Shaping a minibinder for an RpiR family helix-turn-helix domain

One tyrosine stands out on the helix-turn-helix domain of this Bacillus RpiR family protein. It offers both a ring to pack against and a hydroxyl to hydrogen bond with, and it borders a patch rich in leucine. The domain is our target, and the binder is a 69-residue miniprotein that meets it with two helices.

Target sequence: MKSLYRILELEKDEISSSEKLILLTIAIYSDNKFIPFSITELENYSNLSRATVTRLVKQLEEKGFIEVQRNGTATNSYKVTL

Starting binder sequence: SEEEREREAEELKQLIKAFLRFLKKAAKRLKRMGRTGDKEAQRSYRRNIKIGYRVYREFRRRWREIKAQ

A model of the two together, with the target as the first chain:
């Protein structure tokens, strides 16, 4: 709940609109827990290319807005850390 | 400035459209979850989608405020 409202309040210089969309997508399914989310699912929900989604996820992680668990061949898991 | 406001309004409009598309897809996914044994996950998804629609309405309100200037 609070994560979704926090994402709403992020400023334009903190996060791009595309990053905000990815973050909102993850936050809908995550309530302070790691959730598995394939890159394909993120592409489908965001309507962005795989390359764009991959870049945006890395940017969000670098900014400290999400944590990513990478498990080799297993689907990545994400948690919003705002 | 007027140019900055117009750019801000257009960016917000595109976010609103994309987020509504996502919420509709999420609602479809929730309907398909009807046979899962995980009722807690279903309740959590339903709650979060409802909050998502509230956030969507807030984005629309902000967009209307920018347009009214």
């Amino acid at each position: 709940m609070k994560s979704l409202y926090r994402i709403l309040e992020l400023e334009k210089d903190e996060i791009s609109s595309s990053e905000k969309l990815i973050l909102l997508t993850i936050a809908i399914y995550s309530d302070n827990k790691f959730i598995p989310f394939s890159i394909t699912e993120l592409e489908n929900y965001s309507n962005l290319s795989r390359a764009t989604v991959t870049r945006l996820v890395k940017q969000l992680e670098e900014k400290g807005f999400i944590e990513v668990q990478r498990n080799g061949t297993a689907t990545n898991s994400y948690k919003v850390t705002l | 400035s007027e140019e900055e406001r117009e750019r801000e309004a257009e960016e917000l409009k595109q976010l609103i459209k994309a987020f509504l598309r996502f919420l509709k897809k999420a609602a479809k996914r929730l309907k398909r979850m009807g046979r899962t044994g995980d009722k807690e996950a279903q309740r959590s998804y339903r709650r979060n989608i409802k909050i998502g629609y509230r956030v969507y309405r807030e984005f629309r309100r902000r967009w209307r405020e920018i347009k009214a200037q």

All structures and outcomes here come from computational prediction and evaluation of the interface, and none is measured. At the start, the binder's first helix lays L15, F19 and F22 along target L21, L24, I28 and that tyrosine, Y45. Its second helix covers target L4, Y5 and L8. Each variant is built on the best design so far and compared with it.

The first variant combines L23F in the first helix with N48W in the second, and is predicted to impair binding. Binder L23 only grazes target I28, while N48 rests against that residue and hydrogen bonds to its backbone. The variant cannot be placed reliably, so crowding of I28 by two large rings is only a possible explanation. Neither mutation is kept.

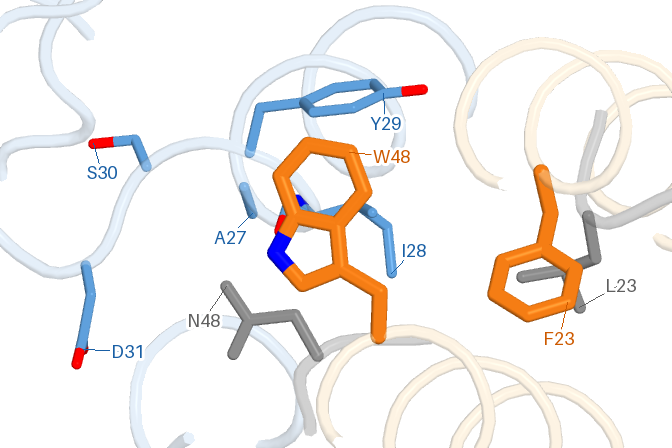
L23F and N48W are overlaid on the earlier pose near target I28, Y29 and D31, with old side chains gray, new ones orange and target residues blue. Here and below, any dashes link polar atoms that lie close in one sampled model; the text goes by what most predictions agree on, which may be fewer bonds.

V55I, in the second helix, leaves predicted binding about the same and is set aside. Valine touches target L4, Y5 and L8, whereas isoleucine touches L4 and L8. The extra carbon finds no new partner.

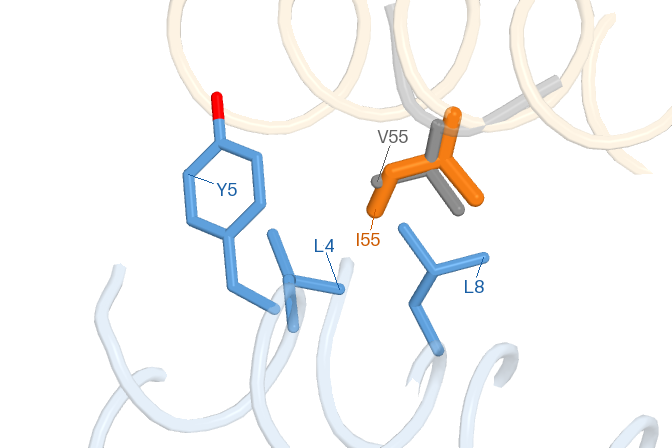
V55I is shown with target L4, Y5 and L8.

Together, Y45D and N48L in the second helix are predicted to impair binding, and both are dropped. The binder's own Y45 lies against target Y29, and aspartate replaces that ring with a charge. Leucine cannot make the side-chain hydrogen bond that binder N48 offers target I28. Either loss could matter, but the modelled placement is uncertain.

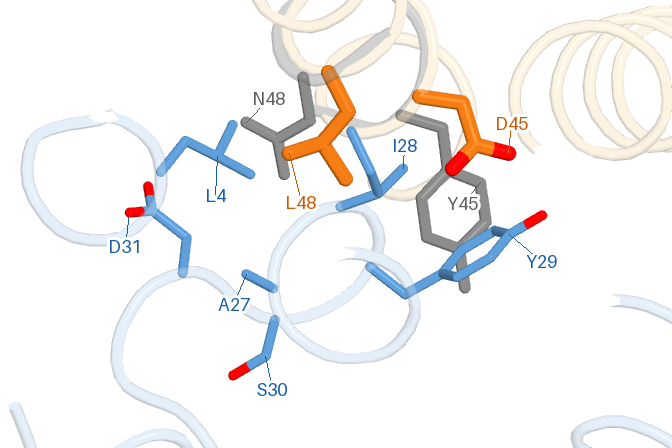
Y45D and N48L are overlaid on the earlier pose near target L4, I28 and Y29.

R54E, also in the second helix, is predicted to improve binding. Arginine hardly reaches target Y5, but glutamate forms a hydrogen bond with it. A carboxylate is a good acceptor for a tyrosine hydroxyl, which probably explains the gain. E54 is carried forward.

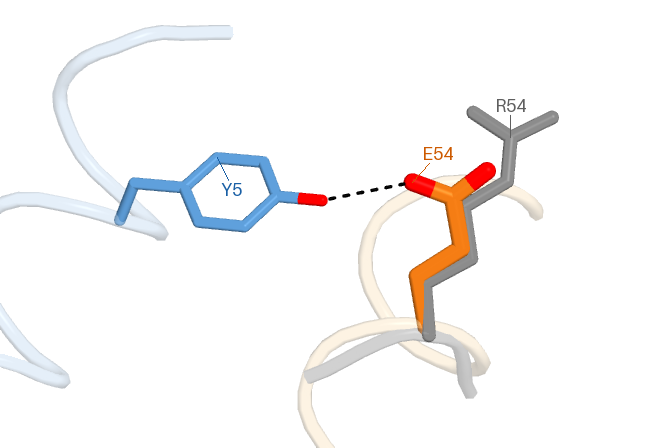
R54E is shown beside target Y5.

With F59W, the prediction is severely impaired binding, so phenylalanine stays. From the second helix, it fits against target L8, K20 and L24. Tryptophan may be too bulky for that space, though there is no dependable model of its contacts.

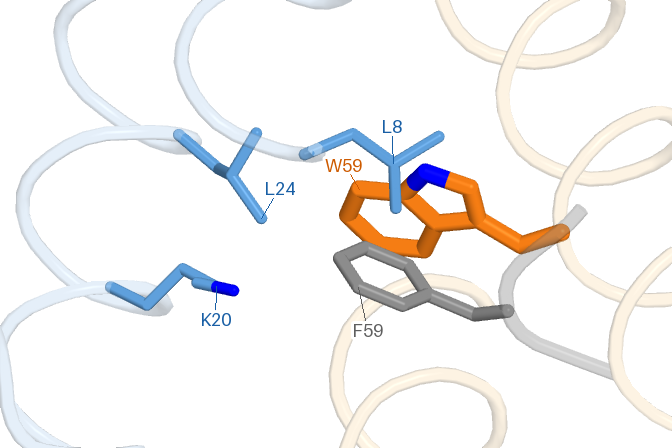
F59W is shown among target L8, K20 and L24.

Pairing E8H in the first helix with E58M in the second is predicted to impair binding. Binder E8 lies against target K12, a lysine that suits its negative charge, and E58 lies against target L8. Without a trustworthy structure the cause remains open, and both glutamates stay.

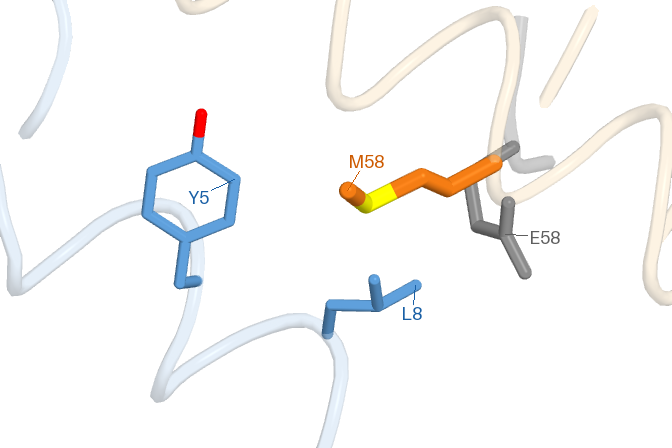
E58M is shown with target Y5 and L8.

F19L, in the first helix, is predicted to impair binding greatly and is discarded. Phenylalanine spans target L24 and I28. Leucine is also hydrophobic but may be too short to cover both, although the variant's position on the target is unresolved.

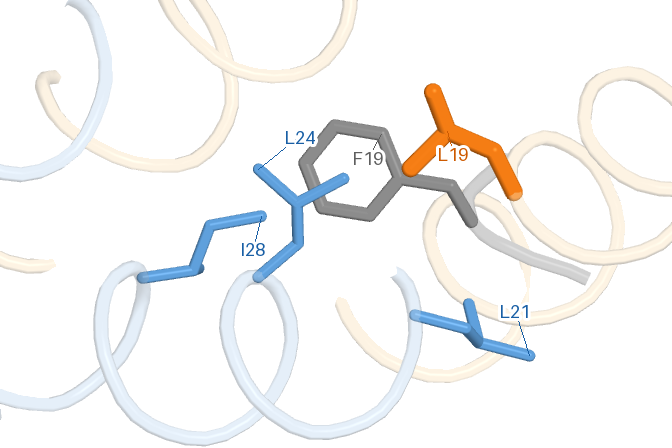
F19L is shown with target L21, L24 and I28.

On its own, E58R is predicted to impair binding, so E58 remains. Arginine keeps the contact with target L8 and adds Y5. However, nearby binder R62 loses its packing against L8 and its salt bridge to target E9, and now sits near the positive target K20. The cost seems to come from disturbing a neighbour.

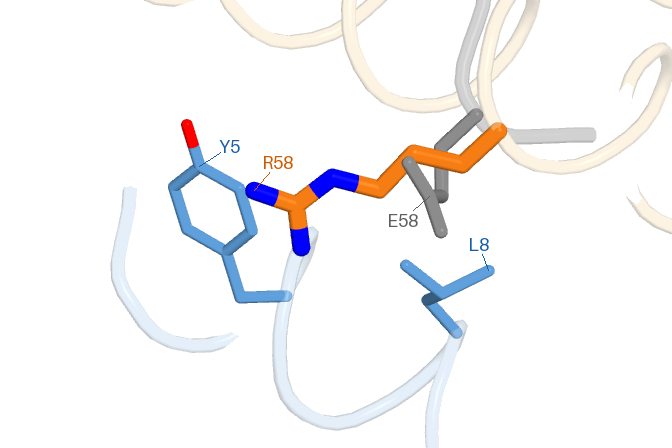
E58R is shown beside target Y5 and L8.

A26F, in the first helix, is predicted to improve binding. Alanine merely brushes target Y29, while phenylalanine reaches target I28, Y29 and Y45, apparently filling unused space. Binder N48 also gains a hydrogen bond to target D31, although binder F22 loses target Y29 and binder I51 loses target Y5. F26 joins the best design so far.

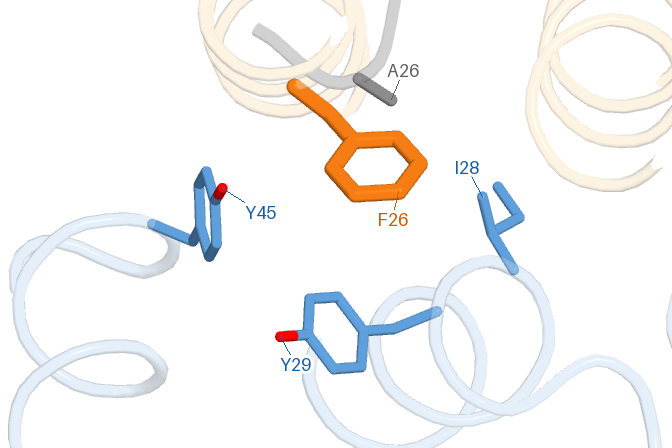
A26F is shown among target I28, Y29 and Y45.

For F19Y, binding is predicted to be sharply impaired, and F19 is retained. Tyrosine keeps target L24 but loses I28, and binder S44 and N48 lose their hydrogen bonds to target D31. A hydroxyl is probably unwelcome on this nonpolar surface. Taken with F19L, this suggests that both size and polarity matter here.

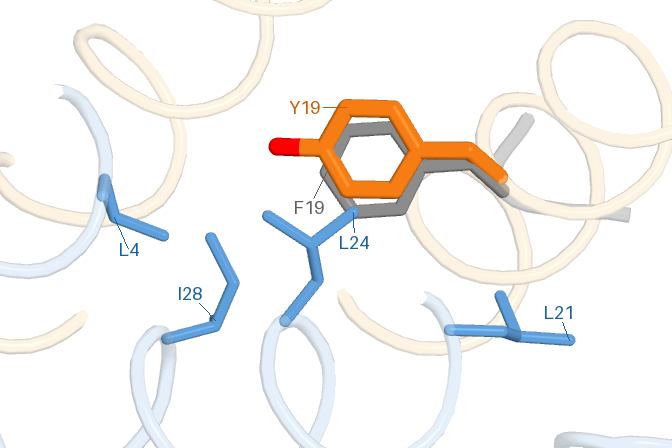
F19Y is shown with target L4, L21, L24 and I28.

The combination of F22I and F59Y is predicted to improve binding greatly, and both are carried forward. Binder position 22 trades target T25 and I28 for L21 while keeping Y45. Binder Y59 holds target L8 and K20 but gives up L24. Meanwhile binder L23 takes up target I28, F26 reaches target T25, and R29 hydrogen bonds to target Y45, though the bonds to target D31 disappear. The first helix may be settling more snugly, but neither mutation can be credited alone.

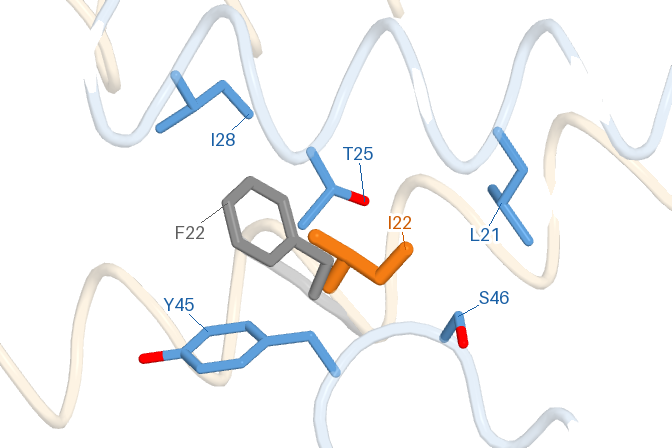
F22I is shown with target L21, T25, I28 and Y45.

L15D with F26I, both in the first helix, is predicted to impair binding severely, and the pair is dropped. Leucine lies against target K20 and L21, and aspartate exchanges this packing for a hydrogen bond to target S17. Isoleucine at 26 keeps target I28, Y29 and Y45 but loses T25. Binder F19, I22 and L23 also lose contacts, suggesting looser packing along the helix.

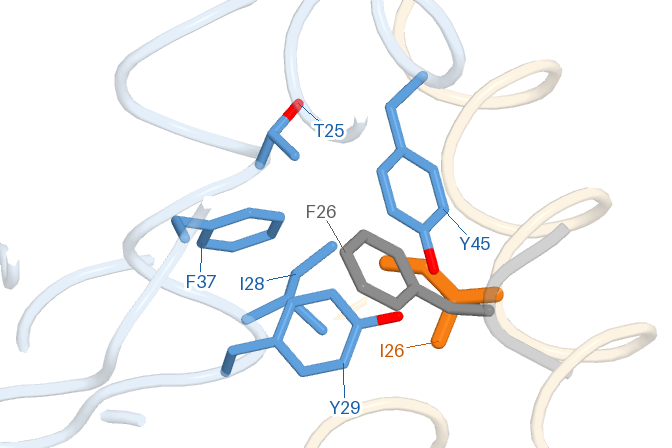
F26I is shown among target T25, I28, Y29, F37 and Y45.

Y59V is predicted to impair binding by a wide margin, so tyrosine stays. Valine still touches target L8 but falls short of K20, which binder L15 also releases. Considering tryptophan as well, this position appears to suit a single aromatic ring.

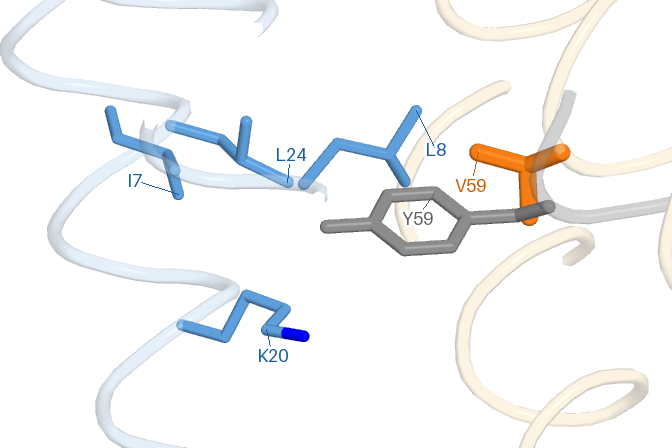
Y59V is shown with target I7, L8, K20 and L24.

Predicted binding is essentially unchanged by R47I, in the second helix, and it is not adopted. Arginine places a positive charge near target K2, while isoleucine scarcely meets that lysine. The repulsion may cost little because both charged side chains are flexible.

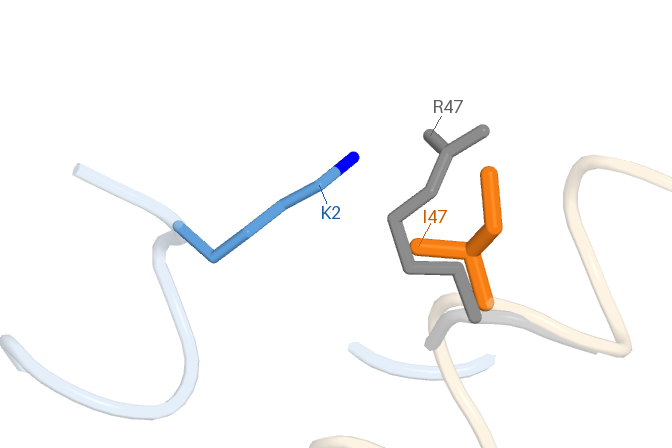
R47I is shown beside target K2.

Making I22M and E58D together is predicted to impair binding, and neither is kept. Methionine adds target L24 and T25 to the L21 and Y45 that isoleucine touches. Aspartate still meets target L8, but binder V55 loses its hold on that leucine. These mixed changes do not clearly explain the result.

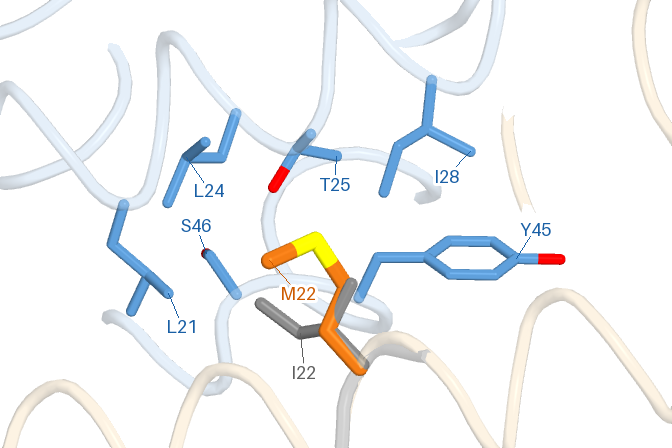
I22M is shown with target L21, L24, T25 and Y45.

Y45L and I51P, both in the binder's second helix, are predicted to improve binding and are kept. Leucine preserves the contact with target Y29 and adds I28. Proline keeps target K2 and Y5 but loses L4. Binder R21 gains hydrogen bonds to the backbone of target N44 and Y45, and F26 reaches target F37, while binder K25 and N48 lose their bonds to the target backbone. Proline often bends a helix, so a small repositioning is plausible, but the two mutations' effects cannot be separated.

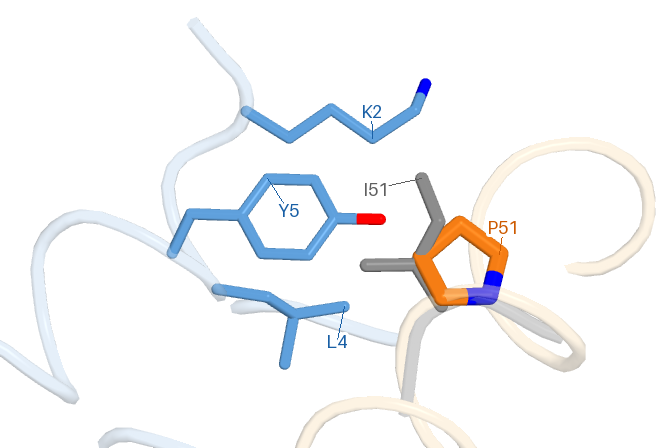
I51P is shown with target K2, L4 and Y5.

The best design overall carries F22I, A26F, Y45L, I51P, R54E and F59Y, and is predicted to bind far better than the start.

Final binder sequence: SEEEREREAEELKQLIKAFLRILKKFAKRLKRMGRTGDKEAQRSLRRNIKPGYEVYREYRRRWREIKAQ

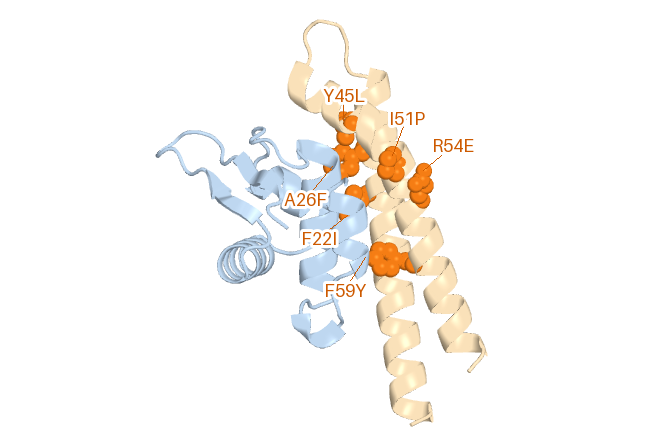
The final complex is shown with the target pale blue, the binder pale orange and side chains that differ from the start as orange spheres.

For this target, the predictions favor a continuous hydrophobic face on the binder's first helix. Phenylalanine at 19 covers target L24 and I28, and phenylalanine at 26 sits among target Y29, F37 and Y45. Leucine at 15 and isoleucine at 22 cover target L21, though their support comes from paired mutations. On the second helix, the predictions favor a single aromatic ring at 59 against target L8 and K20, glutamate at 54 for target Y5, and glutamate at 58. Binder L45 and P51 are supported only as a pair.

The predictions argue against leucine or tyrosine at binder position 19, tryptophan or valine at 59, and arginine at 58. More tentatively, they disfavor a negative charge at 15 and hydrophobic replacements for N48. Isoleucine at 47 or 55 brings no expected benefit.